The target is a DUF6795 domain-containing protein from Microbulbifer.

Target sequence: MSNLNPLKACTFSEMQISLFFDGKPATGAKITRTIEWRKEHIDEFTADGNGQVTLPAEFENYYLKFFPMEFVSAQFLTVQYEGKEYEIWNYAKRNTELNSEMDGEPLKLSCELTSESITTRAFGSILGTRCTLPQES

Starting minibinder: MSKEELIFDLLDHFIQNKKRLWRFFRRQEKQRRKQGDYDPKDPEKFLRDMREELERLIKFIKKL

The two are predicted to dock like this:
């Protein structure tokens, strides 16, 4: 269950990320996470020996929930690996609920840094990514 | 928070939200044309939706 506090908004859902470079784990890659909601929030994470890293969910007070305005949290993930940078995620989260980025599914992503970015979910949701979206069971 | 402070916060939040959405729309335009799903009416829809939201916000502010 997501956080049920009515004055809280999820600005970034937890992501479990596996990073690859040309099919191999991107060991030690650094991820810079930028969340733009009211102010800019920046933090960094490092992928382990298997190229894996978990980015924790973020929640903020949202007293504006009761006003006739939409919610927008802008999310950017940039990876630095072997002296180069790769944007793997850019998304405008327009729903305050946890996991709304993937219609309620947990965000378990596999991202090949050498792949081309794609855009998806043009209506209402704006996602640019180098990550493979999870398959439904 | 004073009524005036609330109004400024609401307007600032509205403006920042629309700027964020416009930026993403612009960023994705090249890729959407490449993927064959660009709709030249998309900018018109964005402006219409923004106007309608602003009208709702103004109506709300008038009741404060």
């Amino acid at each position: 269950m997501s956080n049920l506090n009515p004055l809280k908004a999820c600005t970034f859902s937890e992501m479990q990320i596996s990073l690859f470079f040309d099919g191999k784990p991107a060991t030690g890659a650094k991820i810079t996470r930028t969340i733009e909601w009211r102010k800019e929030h920046i933090d960094e994470f490092t992928a382990d020996g298997n190229g894996q890293v978990t980015l924790p969910a973020e929640f903020e007070n949202y007293y504006l929930k009761f006003f006739p305005m939409e919610f927008v949290s802008a999310q950017f993930l940039t990876v630095q690996y072997e002296g180069k940078e790769y944007e793997i995620w850019n998304y405008a989260k327009r729903n305050t609920e946890l996991n709304s980025e993937m219609d309620g599914e947990p965000l378990k992503l596999s991202c090949e840094l050498t792949s081309e970015s794609i855009t998806t979910r043009a209506f209402g949701s704006i996602l640019g990514t180098r990550c493979t979206l999870p398959q439904e069971s | 928070m004073s009524k005036e402070e609330l109004i400024f916060d609401l307007l600032d939040h509205f403006i920042q939200n629309k700027k964020r959405l416009w930026r993403f729309f612009r960023r994705q335009e090249k890729q959407r044309r490449k993927q064959g799903d660009y709709d030249p009416k998309d900018p018109e829809k964005f402006l219409r939706d923004m106007r309608e939201e602003l009208e709702r916000l103004i109506k709300f502010i008038k009741k404060l």

All structures and binding changes here were computed by a model, and none were measured.

The first mutant was R27K. The binder's R27 lay against target F76 and formed a salt bridge with E87. The predicted binding verdict was steady, so the starting design remained the running best. Lysine kept both contacts and added packing on N90, suggesting that either long, positive side chain suited this spot.

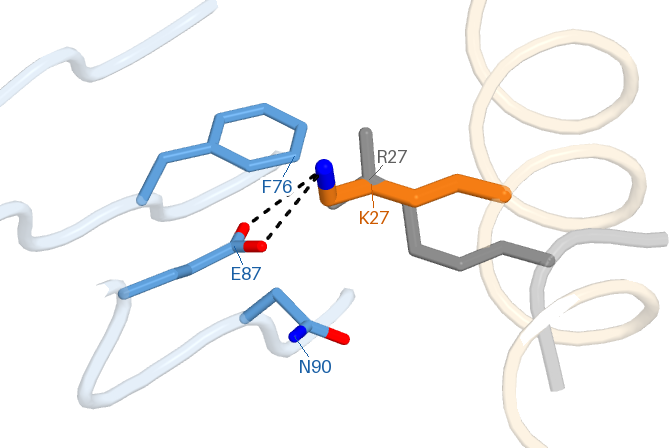
R27K near target F76, E87 and N90, with the old side chain gray, the new one orange and target residues blue. The close-ups each come from a single predicted structure, whose polar contacts are dashed; the text goes by what most predictions agree on, which may be fewer bonds.

H13W/Q28N replaced a histidine nestled against target R38, L64 and M69 and a glutamine touching I126. The predicted effect was a large impairment. The model could not place this binder reliably. Tryptophan may have been too bulky, or asparagine too short, but the swaps were not tested separately.

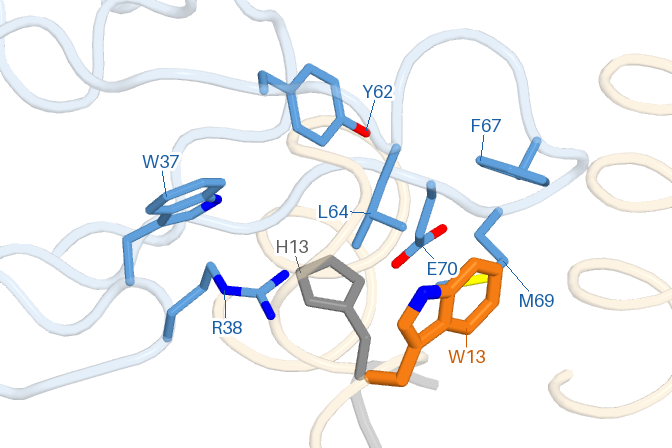
H13W laid onto the earlier pose, near target R38, L64 and M69.

L21R changed a leucine that rested on target V72. With it in place, the target was predicted to be engaged far worse than by the running best. No dependable pose emerged. Arginine probably put a charge into a hydrophobic contact, with the target's own positive R94 nearby.

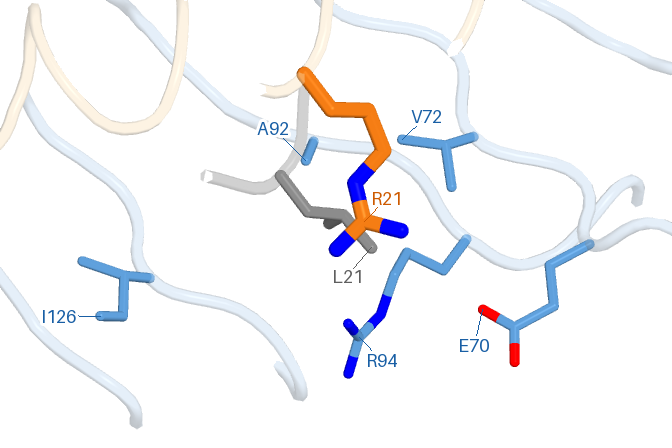
L21R near target V72, A92 and R94.

Q16G removed a side chain with no steady target contact. In terms of modelled binding, it made the binder far inferior, and the pose became uncertain. Lost contacts could not explain that, but glycine is a poor helix former and may have loosened the first helix, which carried most of the interface.

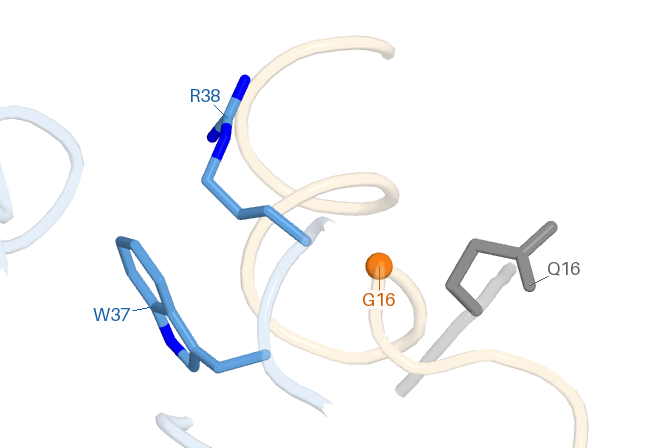
Q16G laid onto the earlier pose, near target W37 and R38.

L57E altered a leucine on the binder's second helix that packed against target M69. With it installed, the binder was expected to bind less well. Its placement was unresolved. A carboxylate was likely a poor partner for methionine, especially near the target's acidic E70.

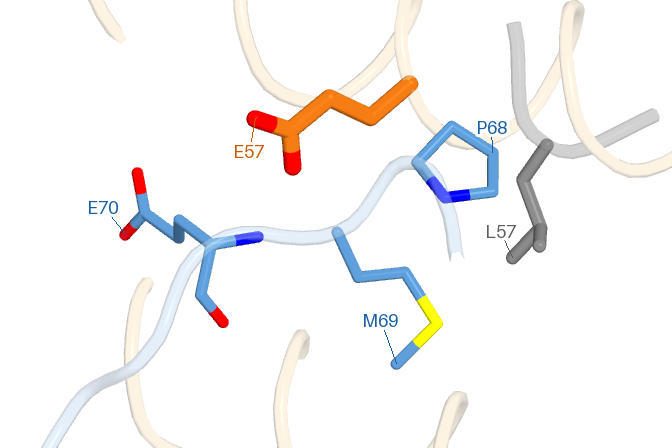
L57E laid onto the earlier pose, near target P68, M69 and E70.

D9E lengthened an aspartate that had a salt bridge to target R38 and a hydrogen bond to Y63. Predicted affinity turned out essentially unchanged, and the swap was not kept. Glutamate held the salt bridge but lost the hydrogen bond, which apparently mattered little.

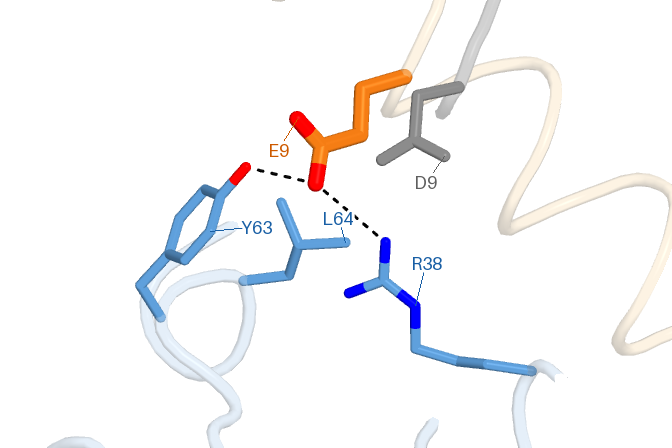
D9E near target R38, Y63 and L64.

R23E reversed the charge of an arginine paired with target E36. The computed verdict was about level, and R23 stayed. The glutamate found no lasting contact, so the original salt bridge was probably worth little, as is common for solvent-exposed pairs.

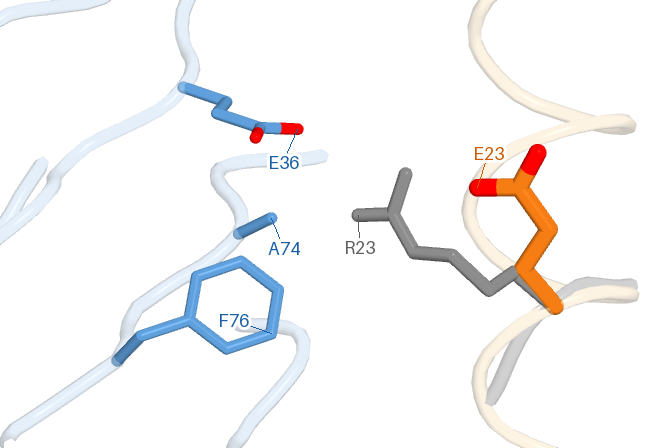
R23E near target E36, A74 and F76.

E53W replaced a glutamate that packed on target M69 and E70 and hydrogen-bonded to the E70 backbone, despite the like charges. The model indicated a severe impairment of binding. It gave no trustworthy pose. Any relief from charge repulsion was presumably outweighed by losing the hydrogen bond or crowding the target's loop with a large ring.

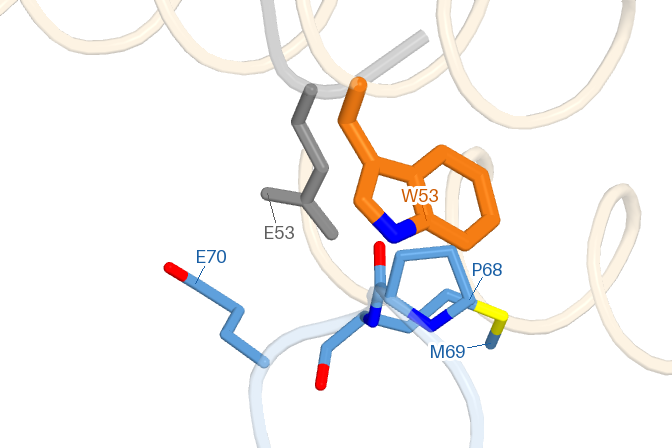
E53W laid onto the earlier pose, near target P68, M69 and E70.

F14A/R32M changed two residues that only grazed the target, at M69 and T119 respectively. The mutant was predicted to engage about as well as the running best and was set aside. A14 still brushed M69, while M32 settled onto target T119 and I126. The binder's Q35 lost a hydrogen bond to T119, so small gains and losses may have cancelled.

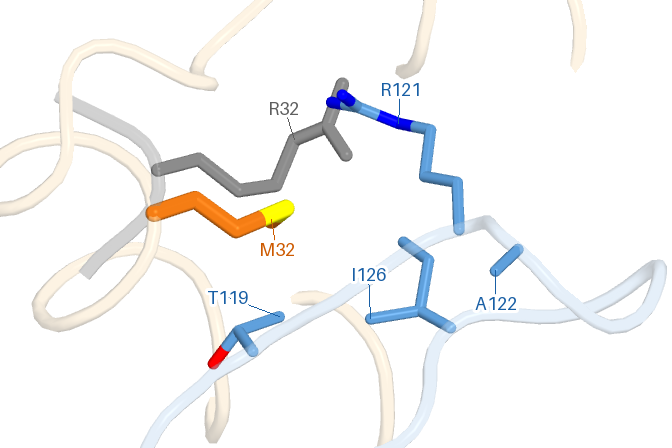
R32M near target T119, R121 and I126.

R23Y again replaced the arginine that paired with target E36. For predicted binding, it left the binder on par with the running best, and it was not adopted. Tyrosine made no steady contact, although the binder's F25 now touched target I126. Position 23 again looked tolerant.

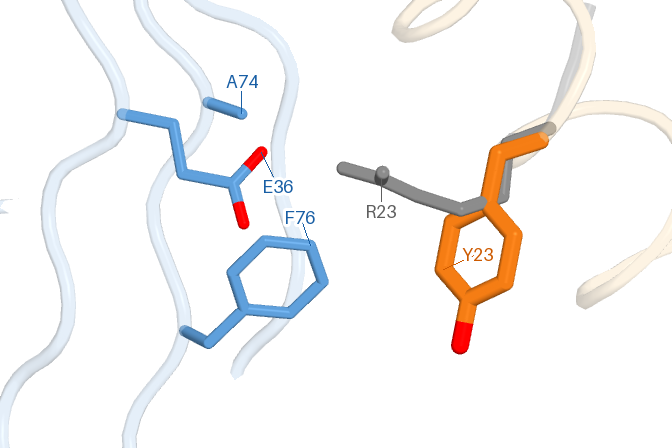
R23Y near target E36, A74 and F76.

R20E/R27Q/R32S/E53G changed four binder residues. R20 had packed on target E36 and bonded to its backbone, R27 had contacted F76 and E87, R32 had skimmed T119, and E53 had held M69 and E70. This mutant was expected to be a much poorer binder. The model settled on no clear arrangement. Losing several polar anchors while adding a helical glycine could explain that, but no single swap could be blamed.

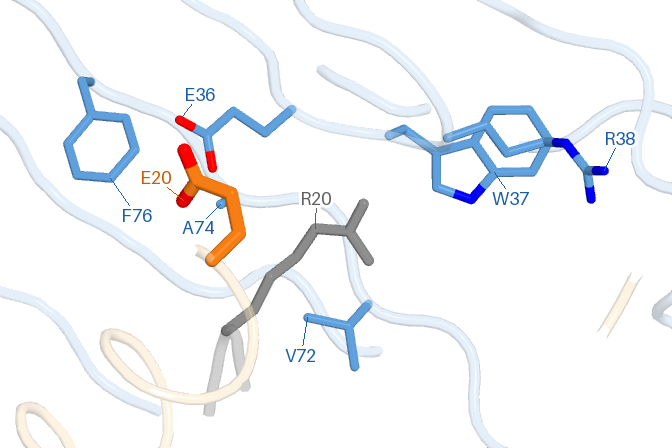
R20E laid onto the earlier pose, near target E36, W37 and R38.

In F24M/R27K, the binder's phenylalanine had covered target A74, F76, N90, Y91 and A92, and the arginine had touched F76 and E87. Predicted affinity came out higher, making this the new running best. M24 covered the same patch, K27 kept the salt bridge to E87, and the binder's Q31 gained a hydrogen bond to target E116. Since R27K alone had been neutral, methionine probably made the difference, at least alongside lysine. Its flexible chain may have fitted these strands better than a rigid ring.

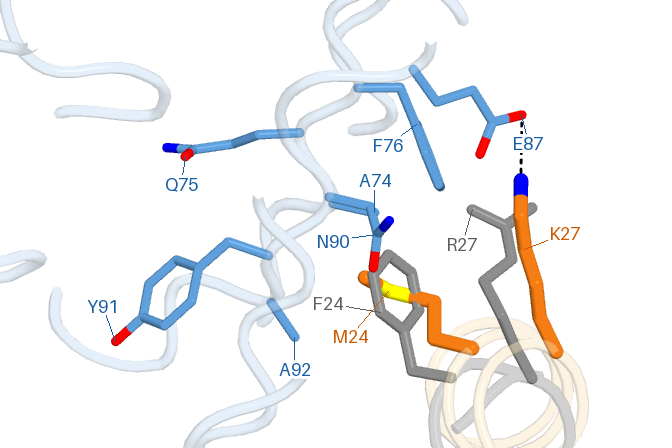
F24M/R27K near target A74, F76, E87, N90, Y91 and A92.

H13G/Q35N was built on that design, where the binder's H13 packed on target W37, L64 and M69, and Q35 touched I118 and hydrogen-bonded to T119. The predicted verdict was much worsened binding. No convincing pose was found. Glycine may have left a gap and weakened the helix, while asparagine may have fallen short of T119.

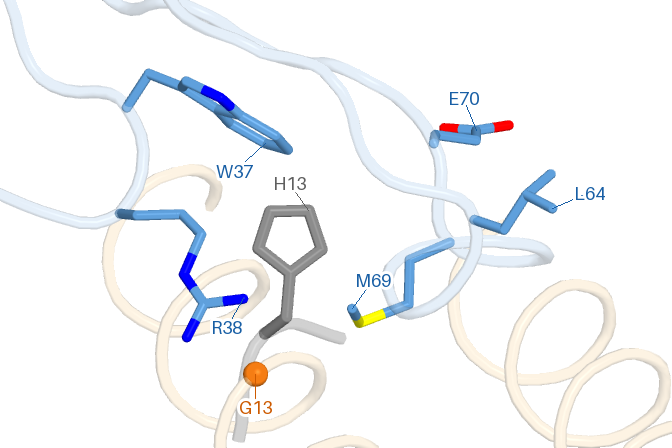
H13G near target W37, L64 and M69.

K30P replaced a lysine that made no consistent contact with the target. The computed effect was an improvement, and this became the running best. Proline made no steady contact either, but the binder's R32 gained a hydrogen bond to the backbone of target R121, and its R56 packed on P68. Proline usually disrupts helices, so a bend might have repositioned neighboring residues, though the contacts did not establish a cause.

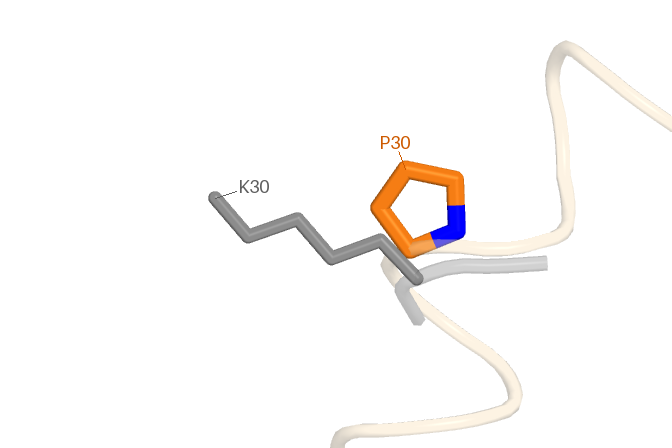
K30P, with no target residue close enough to be drawn.

Next came H13E/I15F/R32M/F60I. The binder's H13 had touched target W37, L64 and M69, while I15 had no regular partner. R32 had packed on T119 and bonded to the R121 backbone, and F60 had rested on F67 and P68. With these swaps, the target was predicted to be engaged better, and all four were carried forward.

E13 formed a salt bridge with target R38, which the binder's D9 gave up, and packed on Y62, L64 and M69. F15 stayed off the interface, M32 lay on T119 and I126, and I60 kept the F67 and P68 contacts. The binder's N17 and R20 gained hydrogen bonds to the target's V72 backbone, though R20 lost a salt bridge to E36. An acid beside R38 made chemical sense, but the gain could only be assigned to the set.

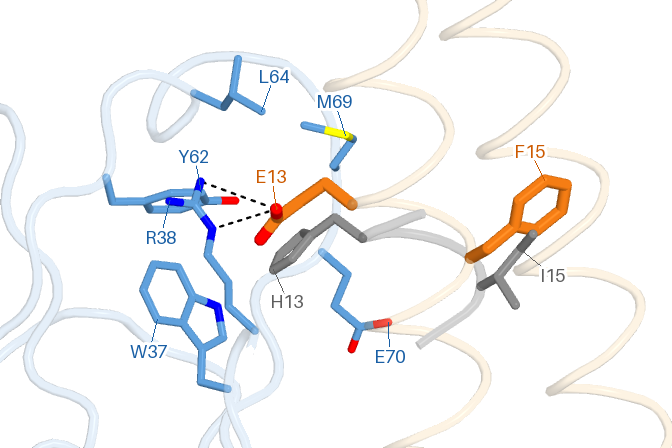
H13E and I15F near target R38, Y62, L64 and M69.

R20A/K27R/Q28I/D39K followed. The binder's R20 had bonded to the backbones of target E36 and V72, and K27 had contacted F76, N90 and E87. Q28 had hydrogen-bonded to N90 and the I126 backbone, and D39 had made slight contact with R121. In modelled binding, the mutant was inferior to the running best.

A20 only packed on E36, and I28 traded hydrogen bonds for packing on N90, T119 and I126. R27 kept its salt bridge and added a hydrogen bond to N90. K39 had no steady partner, and the binder's D42 lost its salt bridge to target R121. The missing polar contacts probably outweighed the new ones, though the individual effects were unresolved.

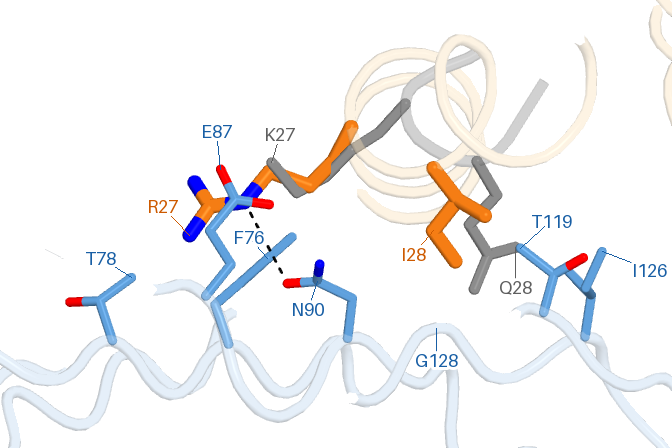
Q28I and K27R near target F76, E87, N90, T119 and I126.

R20L changed only the arginine that bonded to the backbones of target E36 and V72 and packed on E36 and W37. With it installed, the binder was expected to be weaker, so R20 stayed. Leucine packed on E36, V72 and A74, but its side chain could not donate hydrogen bonds. The binder's N17 also lost its bond to V72, as in the mutant containing R20A. Arginine likely supported a polar network that hydrophobic packing could not replace.

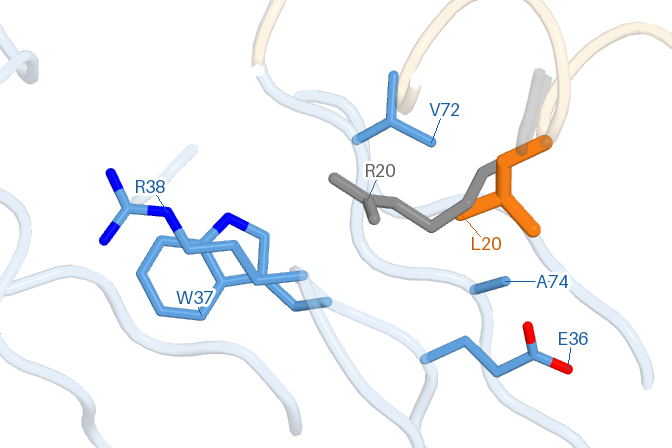
R20L near target E36, W37, V72 and A74.

The best design overall carried H13E/I15F/F24M/R27K/K30P/R32M/F60I. It was predicted to bind far better than the start, with a confidently modelled interface.

Final minibinder: MSKEELIFDLLDEFFQNKKRLWRMFRKQEPQMRKQGDYDPKDPEKFLRDMREELERLIKIIKKL

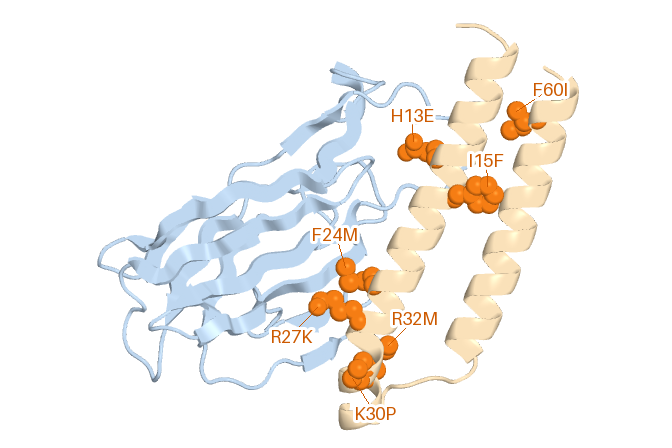
The final complex, with the target pale blue, the binder pale orange and side chains that differ from the start as orange spheres.

For this target, the predictions favored hydrophobic packing flanked by polar anchors. Binder L6, L10, L57 and I60 covered the target's loop around F67, P68 and M69, L21 met V72, and methionine suited position 24 against the strands carrying F76 and Y91. The best design paired an acid at 13 with target R38 and a base at 27 with E87. It used R20, N17, Q28, Q35 and E53 to hydrogen-bond to the target's backbone, with direct support from single swaps at 20 and 53. Position 23 was tolerant, and proline at 30 was favored for unclear reasons. The predictions argued against charges at 21 or 57, a bulky ring at 53, replacing R20 with a nonpolar residue, and glycine in the main helix, even at a position without steady target contact.